# Side-chain preferences of a nanobody designed against a putative MerP

The target is a putative bacterial MerP protein, and the binder is a 113-residue nanobody (VHH).

Target sequence: MKILSILLIFWLGMGEGDKDIQKTEIKTSAVCDHCKERLDKALKEVEGLKYAFLDLKTFNLKVKYDAEIISLDEIRTLVSKIGYDADDVPANPASYDKLDGCCKKGAH

Starting design: EVQLVESGGGVVQPGGSLRLSCVASRIPEPIPLMAWYRQTPGNQRDWLATISLDGNTRYADSVKGRFTVSRDNAKNTVYLQMNSLRPEDTALYYCRDALGNYWGQGTLVTVSS

This is the structural model for those sequences.
Amino acid sequence: MKILSILLIFWLGMGEGDKDIQKTEIKTSAVCDHCKERLDKALKEVEGLKYAFLDLKTFNLKVKYDAEIISLDEIRTLVSKIGYDADDVPANPASYDKLDGCCKKGAH
Amino acid sequence: EVQLVESGGGVVQPGGSLRLSCVASRIPEPIPLMAWYRQTPGNQRDWLATISLDGNTRYADSVKGRFTVSRDNAKNTVYLQMNSLRPEDTALYYCRDALGNYWGQGTLVTVSS
């Protein structure tokens, strides 16, 4: 295991302790630049959510998160609370109603 | 316009216990993700624990095994049970709606002999 030991020493000496970082995509109903801005603002300070980027070609939210702090289901719930579908989690109805018209289903 | 109020802080000896409460008001529905933080003077707020609407919990390594978060959705209240308290646990403790900018005013915990 000499190669693995060297890589572990290199990793520990170079990394800052990313323990359980996961990367995935969440399919959303977010389709426009206003949706992207709303998601960016709402998710910016969520603990454990390191990165969130709405891809306007796919309508997927690319996420990088610390699974020791926040789960994927919890991220889906937060996206729902912002007003968008998140995989199998439907948008929170009250939050959806508050979206601008361009962000609602059927606007495009 | 969510309002969060922490309570239950006080002075306790090392090895002692306290139970903090965070009551949420002015909300149309239960907050899906609530978190506890603490802050010492001159430092950033440190994340301690998170609890989901379904009761799933996560803890920072520094408090794992000593602190327990729970919630009572009927009362819109989240609790932090703190056991085996140490002087380094002395801080101002906050609850937070994980999605919004809503913080409580904080409750002070002092652990000293």
């Amino acid at each position: 295991m000499k190669i693995l030991s060297i890589l572990l020493i290199f990793w520990l000496g170079m990394g800052e302790g990313d323990k359980d970082i996961q990367k995935t995509e969440i399919k959303t109903s977010a389709v426009c630049d206003h949706c992207k801005e709303r998601l960016d603002k709402a998710l910016k300070e969520v603990e454990g959510l390191k990165y969130a980027f709405l891809d306007l070609k796919t309508f997927n939210l690319k996420v990088k998160y610390d699974a020791e702090i926040i789960s994927l289901d919890e991220i889906r719930t937060l996206v729902s609370k912002i007003g968008y579908d998140a995989d199998d989690v439907p948008a929170n109805p009250a939050s959806y109603d508050k979206l601008d018209g361009c962000c609602k289903k059927g606007a495009h | 316009e969510v309002q969060l109020v922490e309570s239950g802080g006080g002075v306790v000896q090392p090895g002692g216990s306290l139970r903090l409460s965070c009551v949420a008001s002015r909300i149309p529905e239960p907050i899906p993700l609530m978190a506890w933080y603490r802050q010492t003077p001159g430092n950033q707020r440190d994340w301690l624990a998170t609890i989901s609407l379904d009761g799933n919990t996560r803890y920072a390594d520094s408090v794992k095994g000593r602190f327990t978060v729970s919630r009572d959705n009927a009362k819109n209240t989240v609790y932090l049970q703190m056991n085996s308290l140490r002087p380094e646990d002395t801080a101002l403790y906050y609850c937070r709606d994980a999605l919004g900018n809503y913080w409580g005013q904080g409750t002070l915990v002092t652990v000293s002999s």

Residues are numbered sequentially along each chain, without an antibody numbering scheme. All structures and mutation effects come from computation, and none has been measured experimentally.

The starting design lies across two helices and the neighboring loops of the target. Binder L99 in CDR3 packs against target A42, L78, K81 and I82, while P32 and L33 in CDR1 cover target T77, E74 and L78. Three salt bridges join binder E29 to target K81, binder R58 to target E74, and binder R96 to target E45. From the framework, Y37 and W47 both meet target E47.

Each variant is compared with the parent sequence, meaning the best design at that point. Mutations always refer to the binder.

## CDR2 and CDR3 along the target helices

L99F replaces the CDR3 leucine that packs against target A42, L78, K81 and I82. The mutation is predicted to be damaging, and the variant cannot be placed reliably on the target. Phenylalanine is also hydrophobic, so the likely difficulty is the size or shape of its ring.

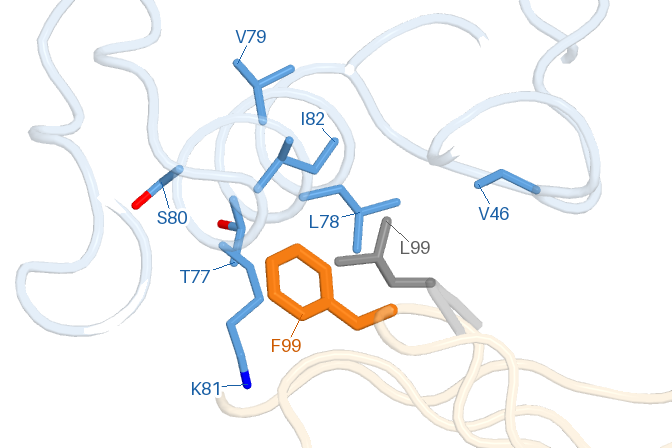
L99F overlaid on the parent's pose near target L78, K81 and I82, with the old side chain gray, the new one orange and target residues blue. Here and below, any dashes link polar atoms that lie close in one sampled model; a bond that most other predictions lack is treated as absent in the text.

S52H changes a small CDR2 residue that rests on target E74. This is expected to hurt. No dependable binding mode emerges, possibly because an imidazole ring needs more room than the serine's position offers.

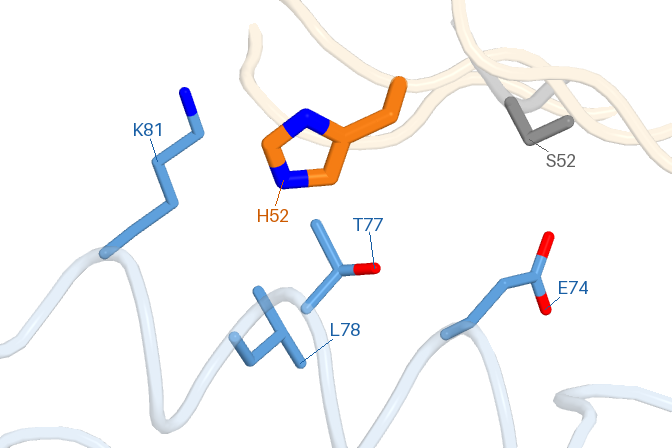
S52H with target E74, T77, L78 and K81.

The next variant combines S52D, R96K and A98D. In the parent, S52 contacts target E74, R96 forms a salt bridge and a backbone hydrogen bond with target E45, and A98 grazes target E45 and V46. The set is predicted to be damaging and leaves the pose uncertain. Both aspartates would lie near target glutamates, making repulsion plausible, although the lysine may also contribute.

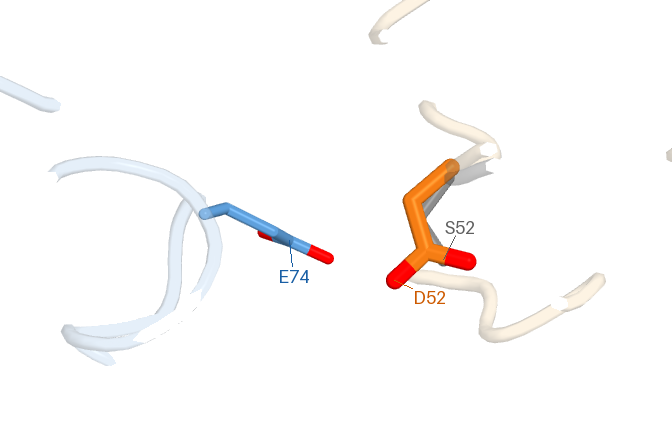
S52D beside target E74, overlaid on the parent's pose.

S52G removes the side chain that packs on target E74. The mutation is predicted to be tolerated, with no real gain, and the parent is retained. Glycine makes only marginal contact with E74. Together with S52H, this suggests that a small residue matters more here than the serine hydroxyl.

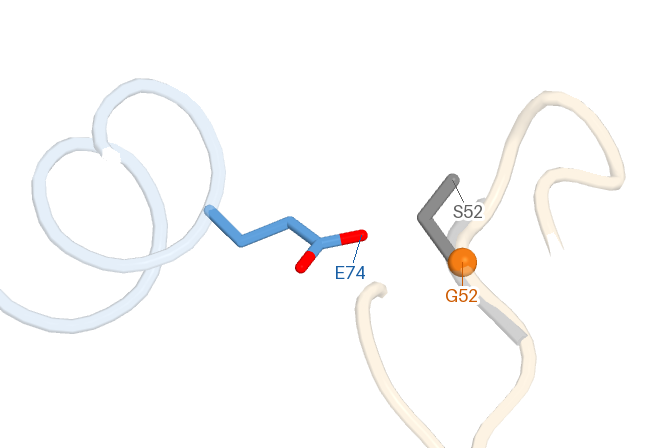
S52G beside target E74.

R96Y, A98K and N101G together alter the CDR3 residues around target E45, where R96 makes its salt bridge and the other two touch only lightly. The combination is expected to hurt, and its placement is unreliable. The tyrosine or lysine may fit poorly, or the glycine may loosen the loop, but these effects cannot be separated.

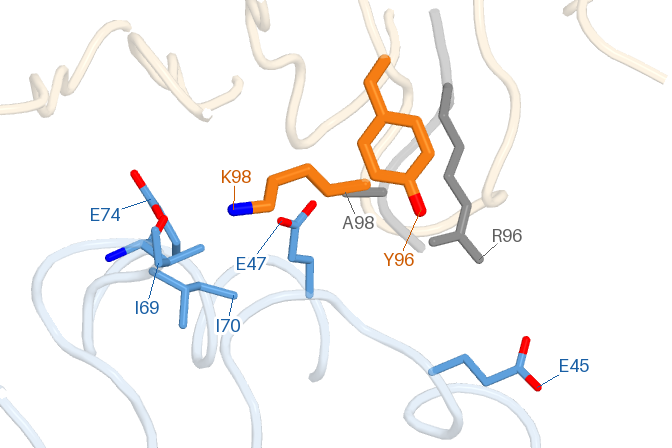
A98K and R96Y with target E45, E47, I69, I70 and E74.

T57P affects a CDR2 residue with no persistent target contact. It is predicted to be neutral, so the parent stays unchanged. Proline makes no steady contact either, and the backbone apparently accommodates its ring.

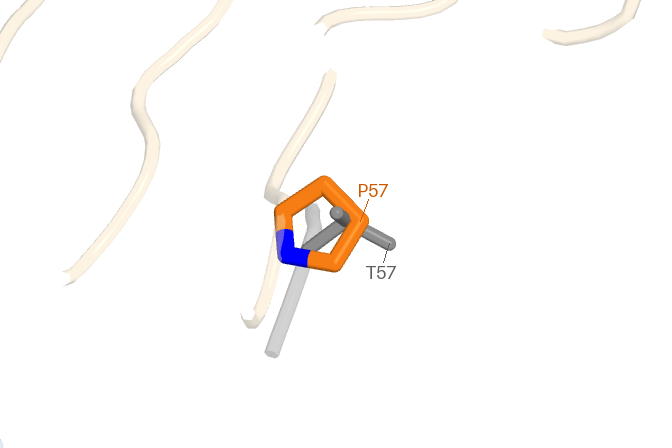
T57P, with no target residue close enough to be drawn.

## The target loops around E47 and I69

E29F, R58H and A98Q change one residue in each CDR. E29 pairs with target K81 and hydrogen-bonds to target N92. R58 lies on target I69, I70 and S71 while pairing with E74, and A98 just reaches target E45 and V46. This variant is predicted to be strongly advantageous and becomes the parent sequence.

H58 hydrogen-bonds to target E74 and the E68 backbone, and packs on I69, I70 and E74. Q98 packs on target E47 and hydrogen-bonds to its backbone, while binder P32 gains contact with target L78. F29 only brushes target K81. The new hydrogen bonds may explain the gain, but no single mutation can be credited.

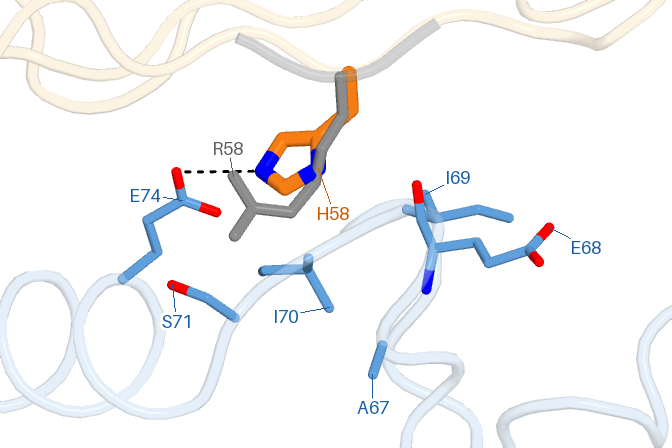
R58H with target E68, I69, I70, S71 and E74.

H58E replaces the histidine that now links the target's E68 backbone to E74 and rests on I69 and I70. The prediction is strongly damaging, with no reliable pose. Arginine and histidine can both donate hydrogen bonds here, whereas glutamate cannot and is probably repelled by target E68 and E74.

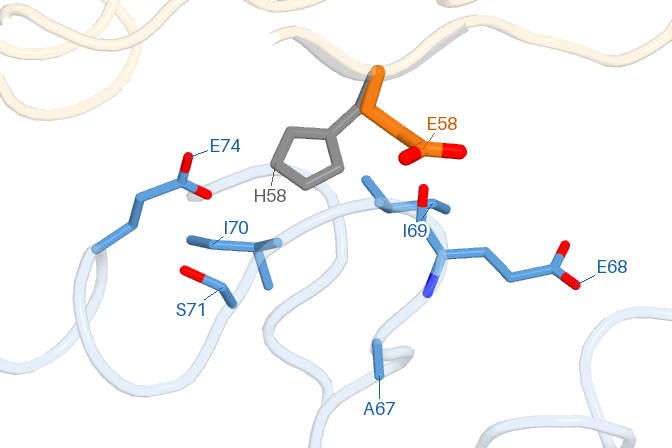
H58E overlaid on the parent's pose, with target E68, I69, I70 and E74.

L53M, R96T and L99F are introduced together. L53 lies at the fringe of target K81, R96 pairs with target E45, and L99 packs on target A42, L78 and I82. The variant is expected to hurt greatly and has no well-defined placement. L99F is a likely contributor, given its effect alone, and the roles of the other two are unresolved.

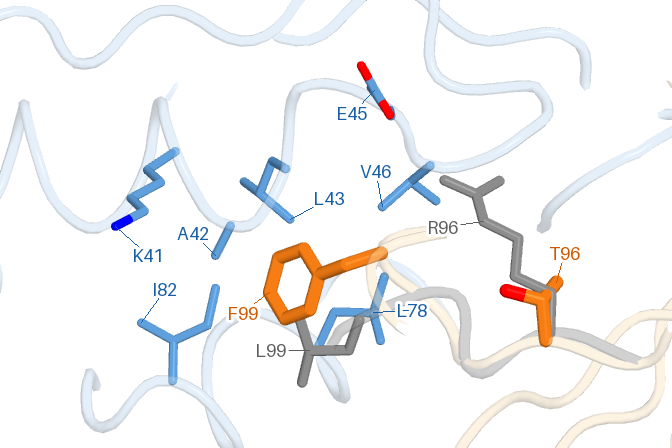
L99F and R96T overlaid on the parent's pose, with target A42, E45, L78 and I82.

S52I, Q98Y and L99I replace the residues that contact target E74, the E47 backbone and the A42/L78/I82 patch, respectively. Together they are predicted to be highly damaging, and the complex is no longer modelled with confidence. Isoleucine may crowd position 52 or branch too near the backbone at 99, and tyrosine may be unable to reproduce the glutamine's hydrogen bond.

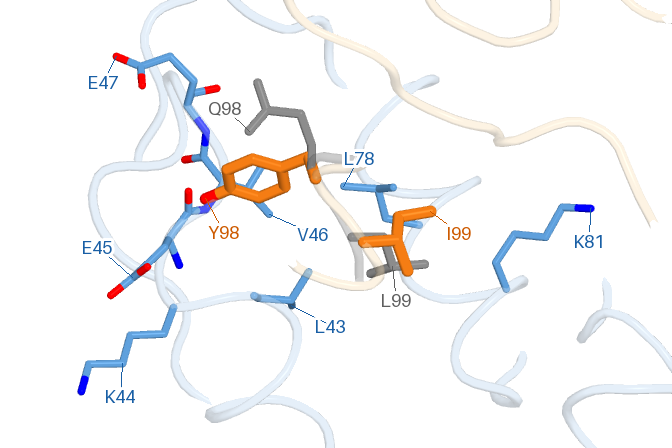
L99I and Q98Y overlaid on the parent's pose, with target E45, V46, E47 and L78.

## CDR1 and the surface around target K81

F29E returns position 29 to glutamate, replacing a phenylalanine that scarcely contacts target K81. This is expected to help greatly, and the variant becomes the parent sequence. The salt bridge to target K81 and the hydrogen bond to N92 both return, suggesting that this polar edge suits a carboxylate much better than an aromatic ring. The earlier gain therefore appears to come from R58H, A98Q or both, in spite of E29F.

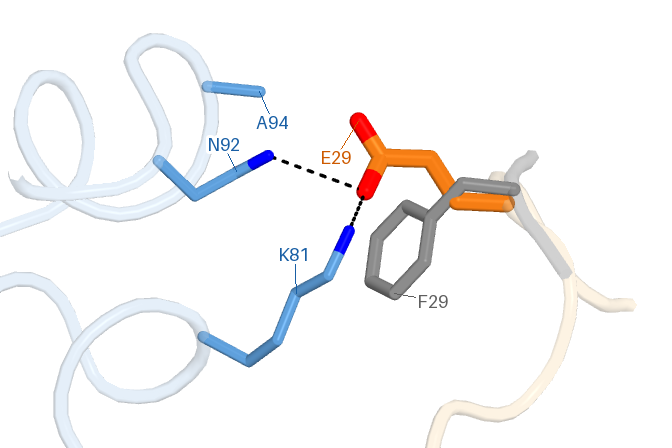
F29E with target K81, N92 and A94.

The next variant carries P32S, H58V and Q98W. P32 packs on target L78 and K81, H58 on target I69, I70 and E74, and Q98 hydrogen-bonds to the target E47 backbone. A strongly damaging effect is predicted, and the pose is uncertain. Valine cannot keep the histidine's hydrogen bond to E74, serine offers less nonpolar surface than proline, and tryptophan is much bulkier than glutamine. Any of these could account for the loss.

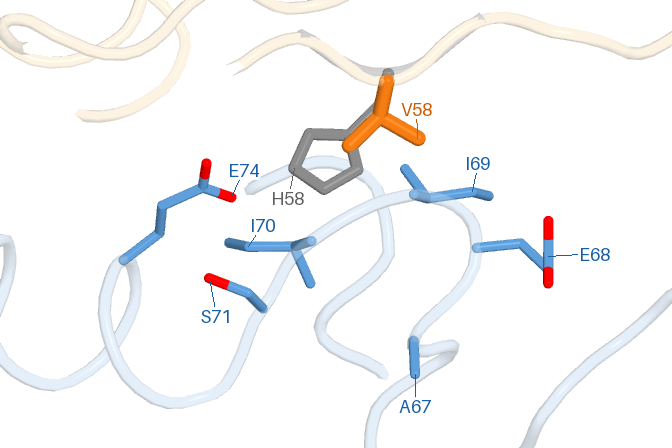
H58V overlaid on the parent's pose, with target E68, I69, I70 and E74.

## CDR3 beside target R38 to E45

R96M, G100W and N101S alter a stretch in which R96 forms a salt bridge with target E45, N101 hydrogen-bonds to the same residue, and G100 has no lasting contact. The combination is predicted to be advantageous and is carried forward as the parent sequence.

W100 packs on target R38, K41 and A42 and forms a backbone-to-backbone hydrogen bond with A42. M96 and S101 pack on target E45, and Q98 gains contact with target V46. The indole plausibly adds buried surface against the aliphatic parts of the arginine and lysine, although its contribution is not isolated. The salt bridge to E45 is evidently dispensable in this setting.

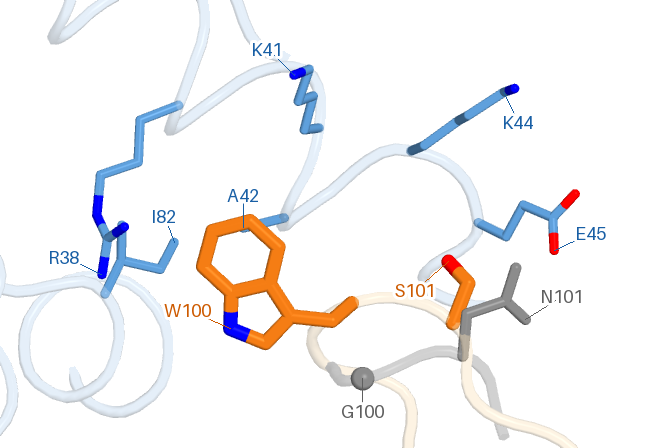
G100W and N101S with target R38, K41, A42 and E45.

E29D, T57P and W100D follow. E29 engages target K81 and N92, T57 has no steady partner, and W100 covers target R38, K41 and A42. This variant is expected to hurt. D29 loses both contacts, probably because it is too short. D100 keeps its packing and backbone hydrogen bond with A42 but loses R38 and K41, despite their opposite charge. P57 remains out of contact, and binder N56 gains a hydrogen bond to target E74. Since T57P was neutral earlier, the losses at 29 and 100 are the likelier causes.

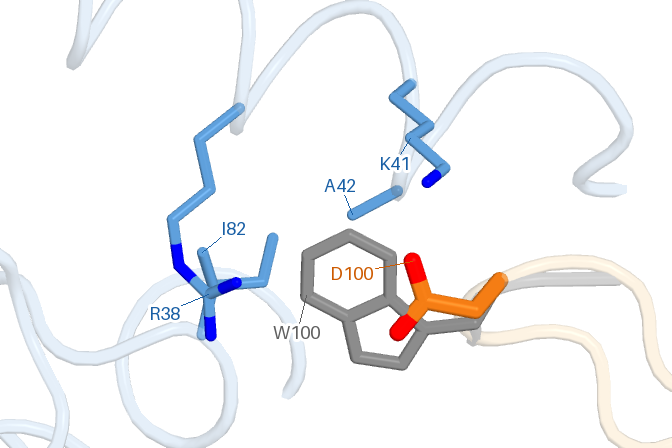
W100D with target R38, K41, A42 and I82.

## The patch around target L78 and its borders

L33F, S52H and L99Y place rings at three packed positions. L33 contacts target I70, E74 and L78, S52 contacts E74, and L99 contacts A42, L78, K81 and I82. The variant is predicted to be severely damaging and yields no trustworthy pose. Crowding would be consistent with the single mutations S52H and L99F, while the effect of L33F is unknown.

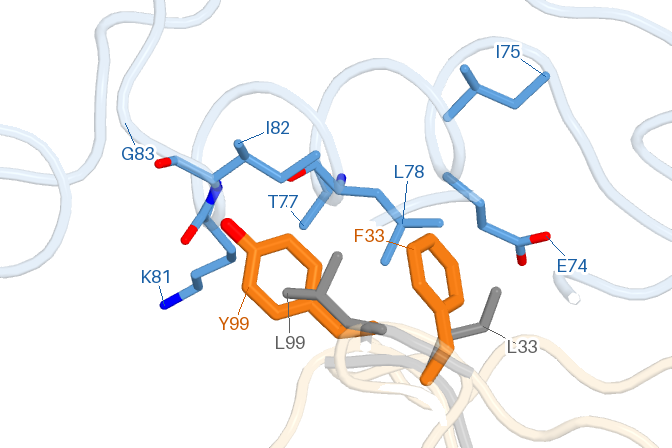
L99Y and L33F overlaid on the parent's pose, with target E74, L78, K81 and I82.

Q98I, W100Y and S101Y change the CDR3 residues that meet target V46 and E47, the R38–A42 helix, and E45, respectively. They are expected to hurt considerably, and the binding mode becomes uncertain. Isoleucine has no side-chain group for hydrogen bonding to the E47 backbone, and the two tyrosines may fit less well than the residues they replace.

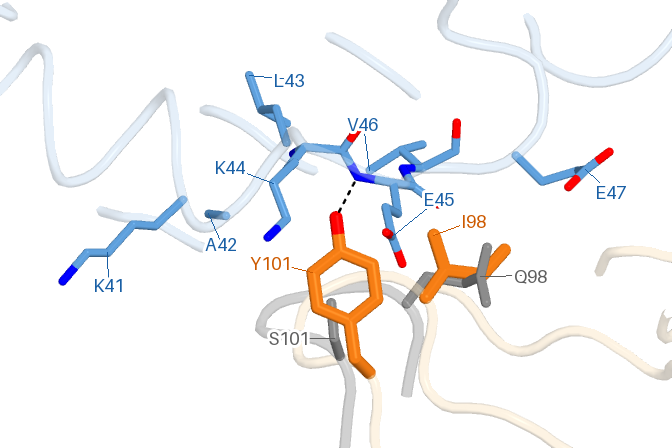
S101Y and Q98I with target K44, E45, V46 and E47.

L53V, L99V and S101E replace a slight contact with target K81, the leucine on the target L78 patch, and the serine against target E45. The predicted effect is strongly damaging, without a dependable pose. Valine may be too short to span the patch, and E101 would bring a like charge close to E45.

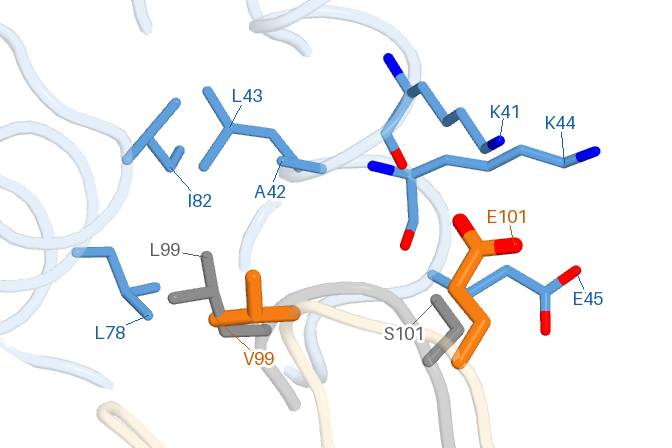
L99V and S101E with target A42, E45, L78 and I82.

N56L, L99M and S101Q are tested together. N56 lightly touches target E74, L99 packs on target A42, L78, K81 and I82, and S101 rests on target E45. This set is predicted to be highly damaging, and the variant cannot be positioned reliably. Methionine may match the patch less well than leucine, but the contacts do not identify a cause.

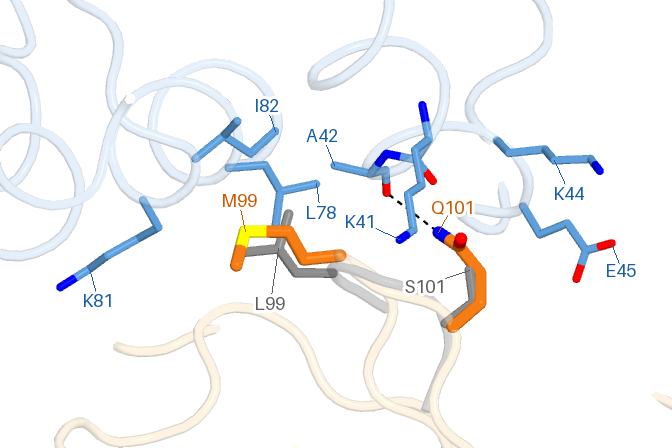
L99M and S101Q with target A42, E45, L78 and I82.

L33F, L53F and H58N affect the leucine on target I70, E74 and L78, the leucine near target K81, and the histidine hydrogen-bonded to target E68 and E74. The combination is expected to hurt greatly and gives no settled pose. The phenylalanines may crowd the interface, and asparagine may lack the histidine's reach and packing surface.

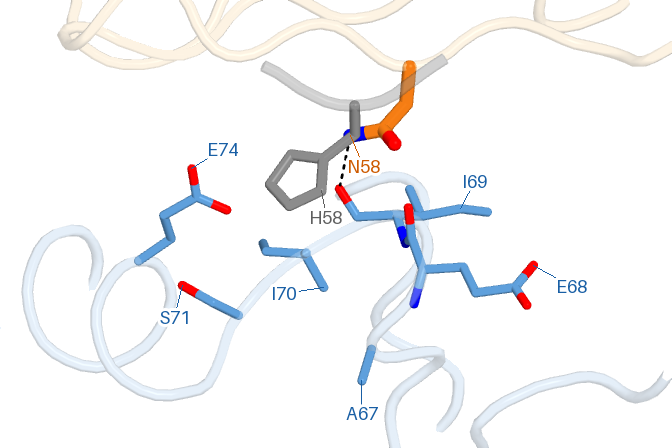
H58N with target E68, I69, I70 and E74.

## The resulting interface

The best design is the variant that introduced R96M, G100W and N101S, and it also carries R58H and A98Q. It is predicted to be strongly advantageous relative to the starting design, and its interface is modelled with confidence.

Final design: EVQLVESGGGVVQPGGSLRLSCVASRIPEPIPLMAWYRQTPGNQRDWLATISLDGNTHYADSVKGRFTVSRDNAKNTVYLQMNSLRPEDTALYYCMDQLWSYWGQGTLVTVSS

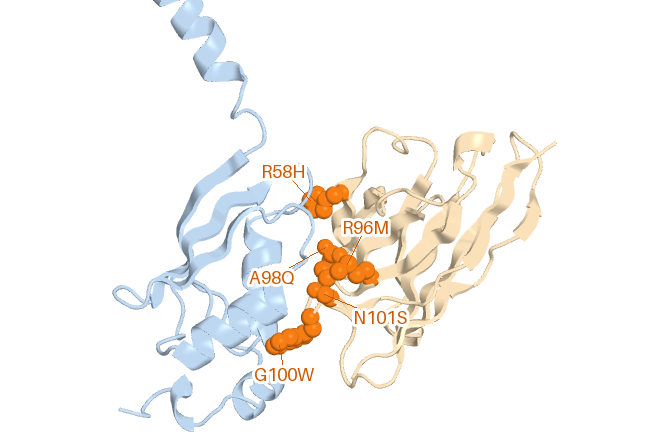
The final complex, with the target pale blue, the binder pale orange and the side chains that differ from the start as orange spheres.

The predictions favor a nonpolar center made of binder P32, L33 and L99 over target L78, with framework Y37 and W47 retained against target E47. Every variant that replaces L99 fares worse, although only phenylalanine is tested alone. Position 52 appears to need a small residue such as serine or glycine, while position 57 accepts proline without benefit.

Around this center, the predictions favor glutamate at 29 to reach target K81 and N92, a hydrogen-bond donor such as histidine at 58 for target E74 and the E68 backbone, and glutamine at 98 for the target E47 backbone. They also favor tryptophan at 100 against target R38, K41 and A42, with uncharged M96 and S101 beside target E45. Support for H58 and Q98 as improvements, and for the three residues at 96, 100 and 101, comes from grouped mutations.

The changes to avoid, on these predictions, are rings at 52 and 99, phenylalanine in place of E29, and an acidic residue at 58. More tentatively, the predictions also disfavor shortening E29 or adding negative charge elsewhere beside target E45 and E74.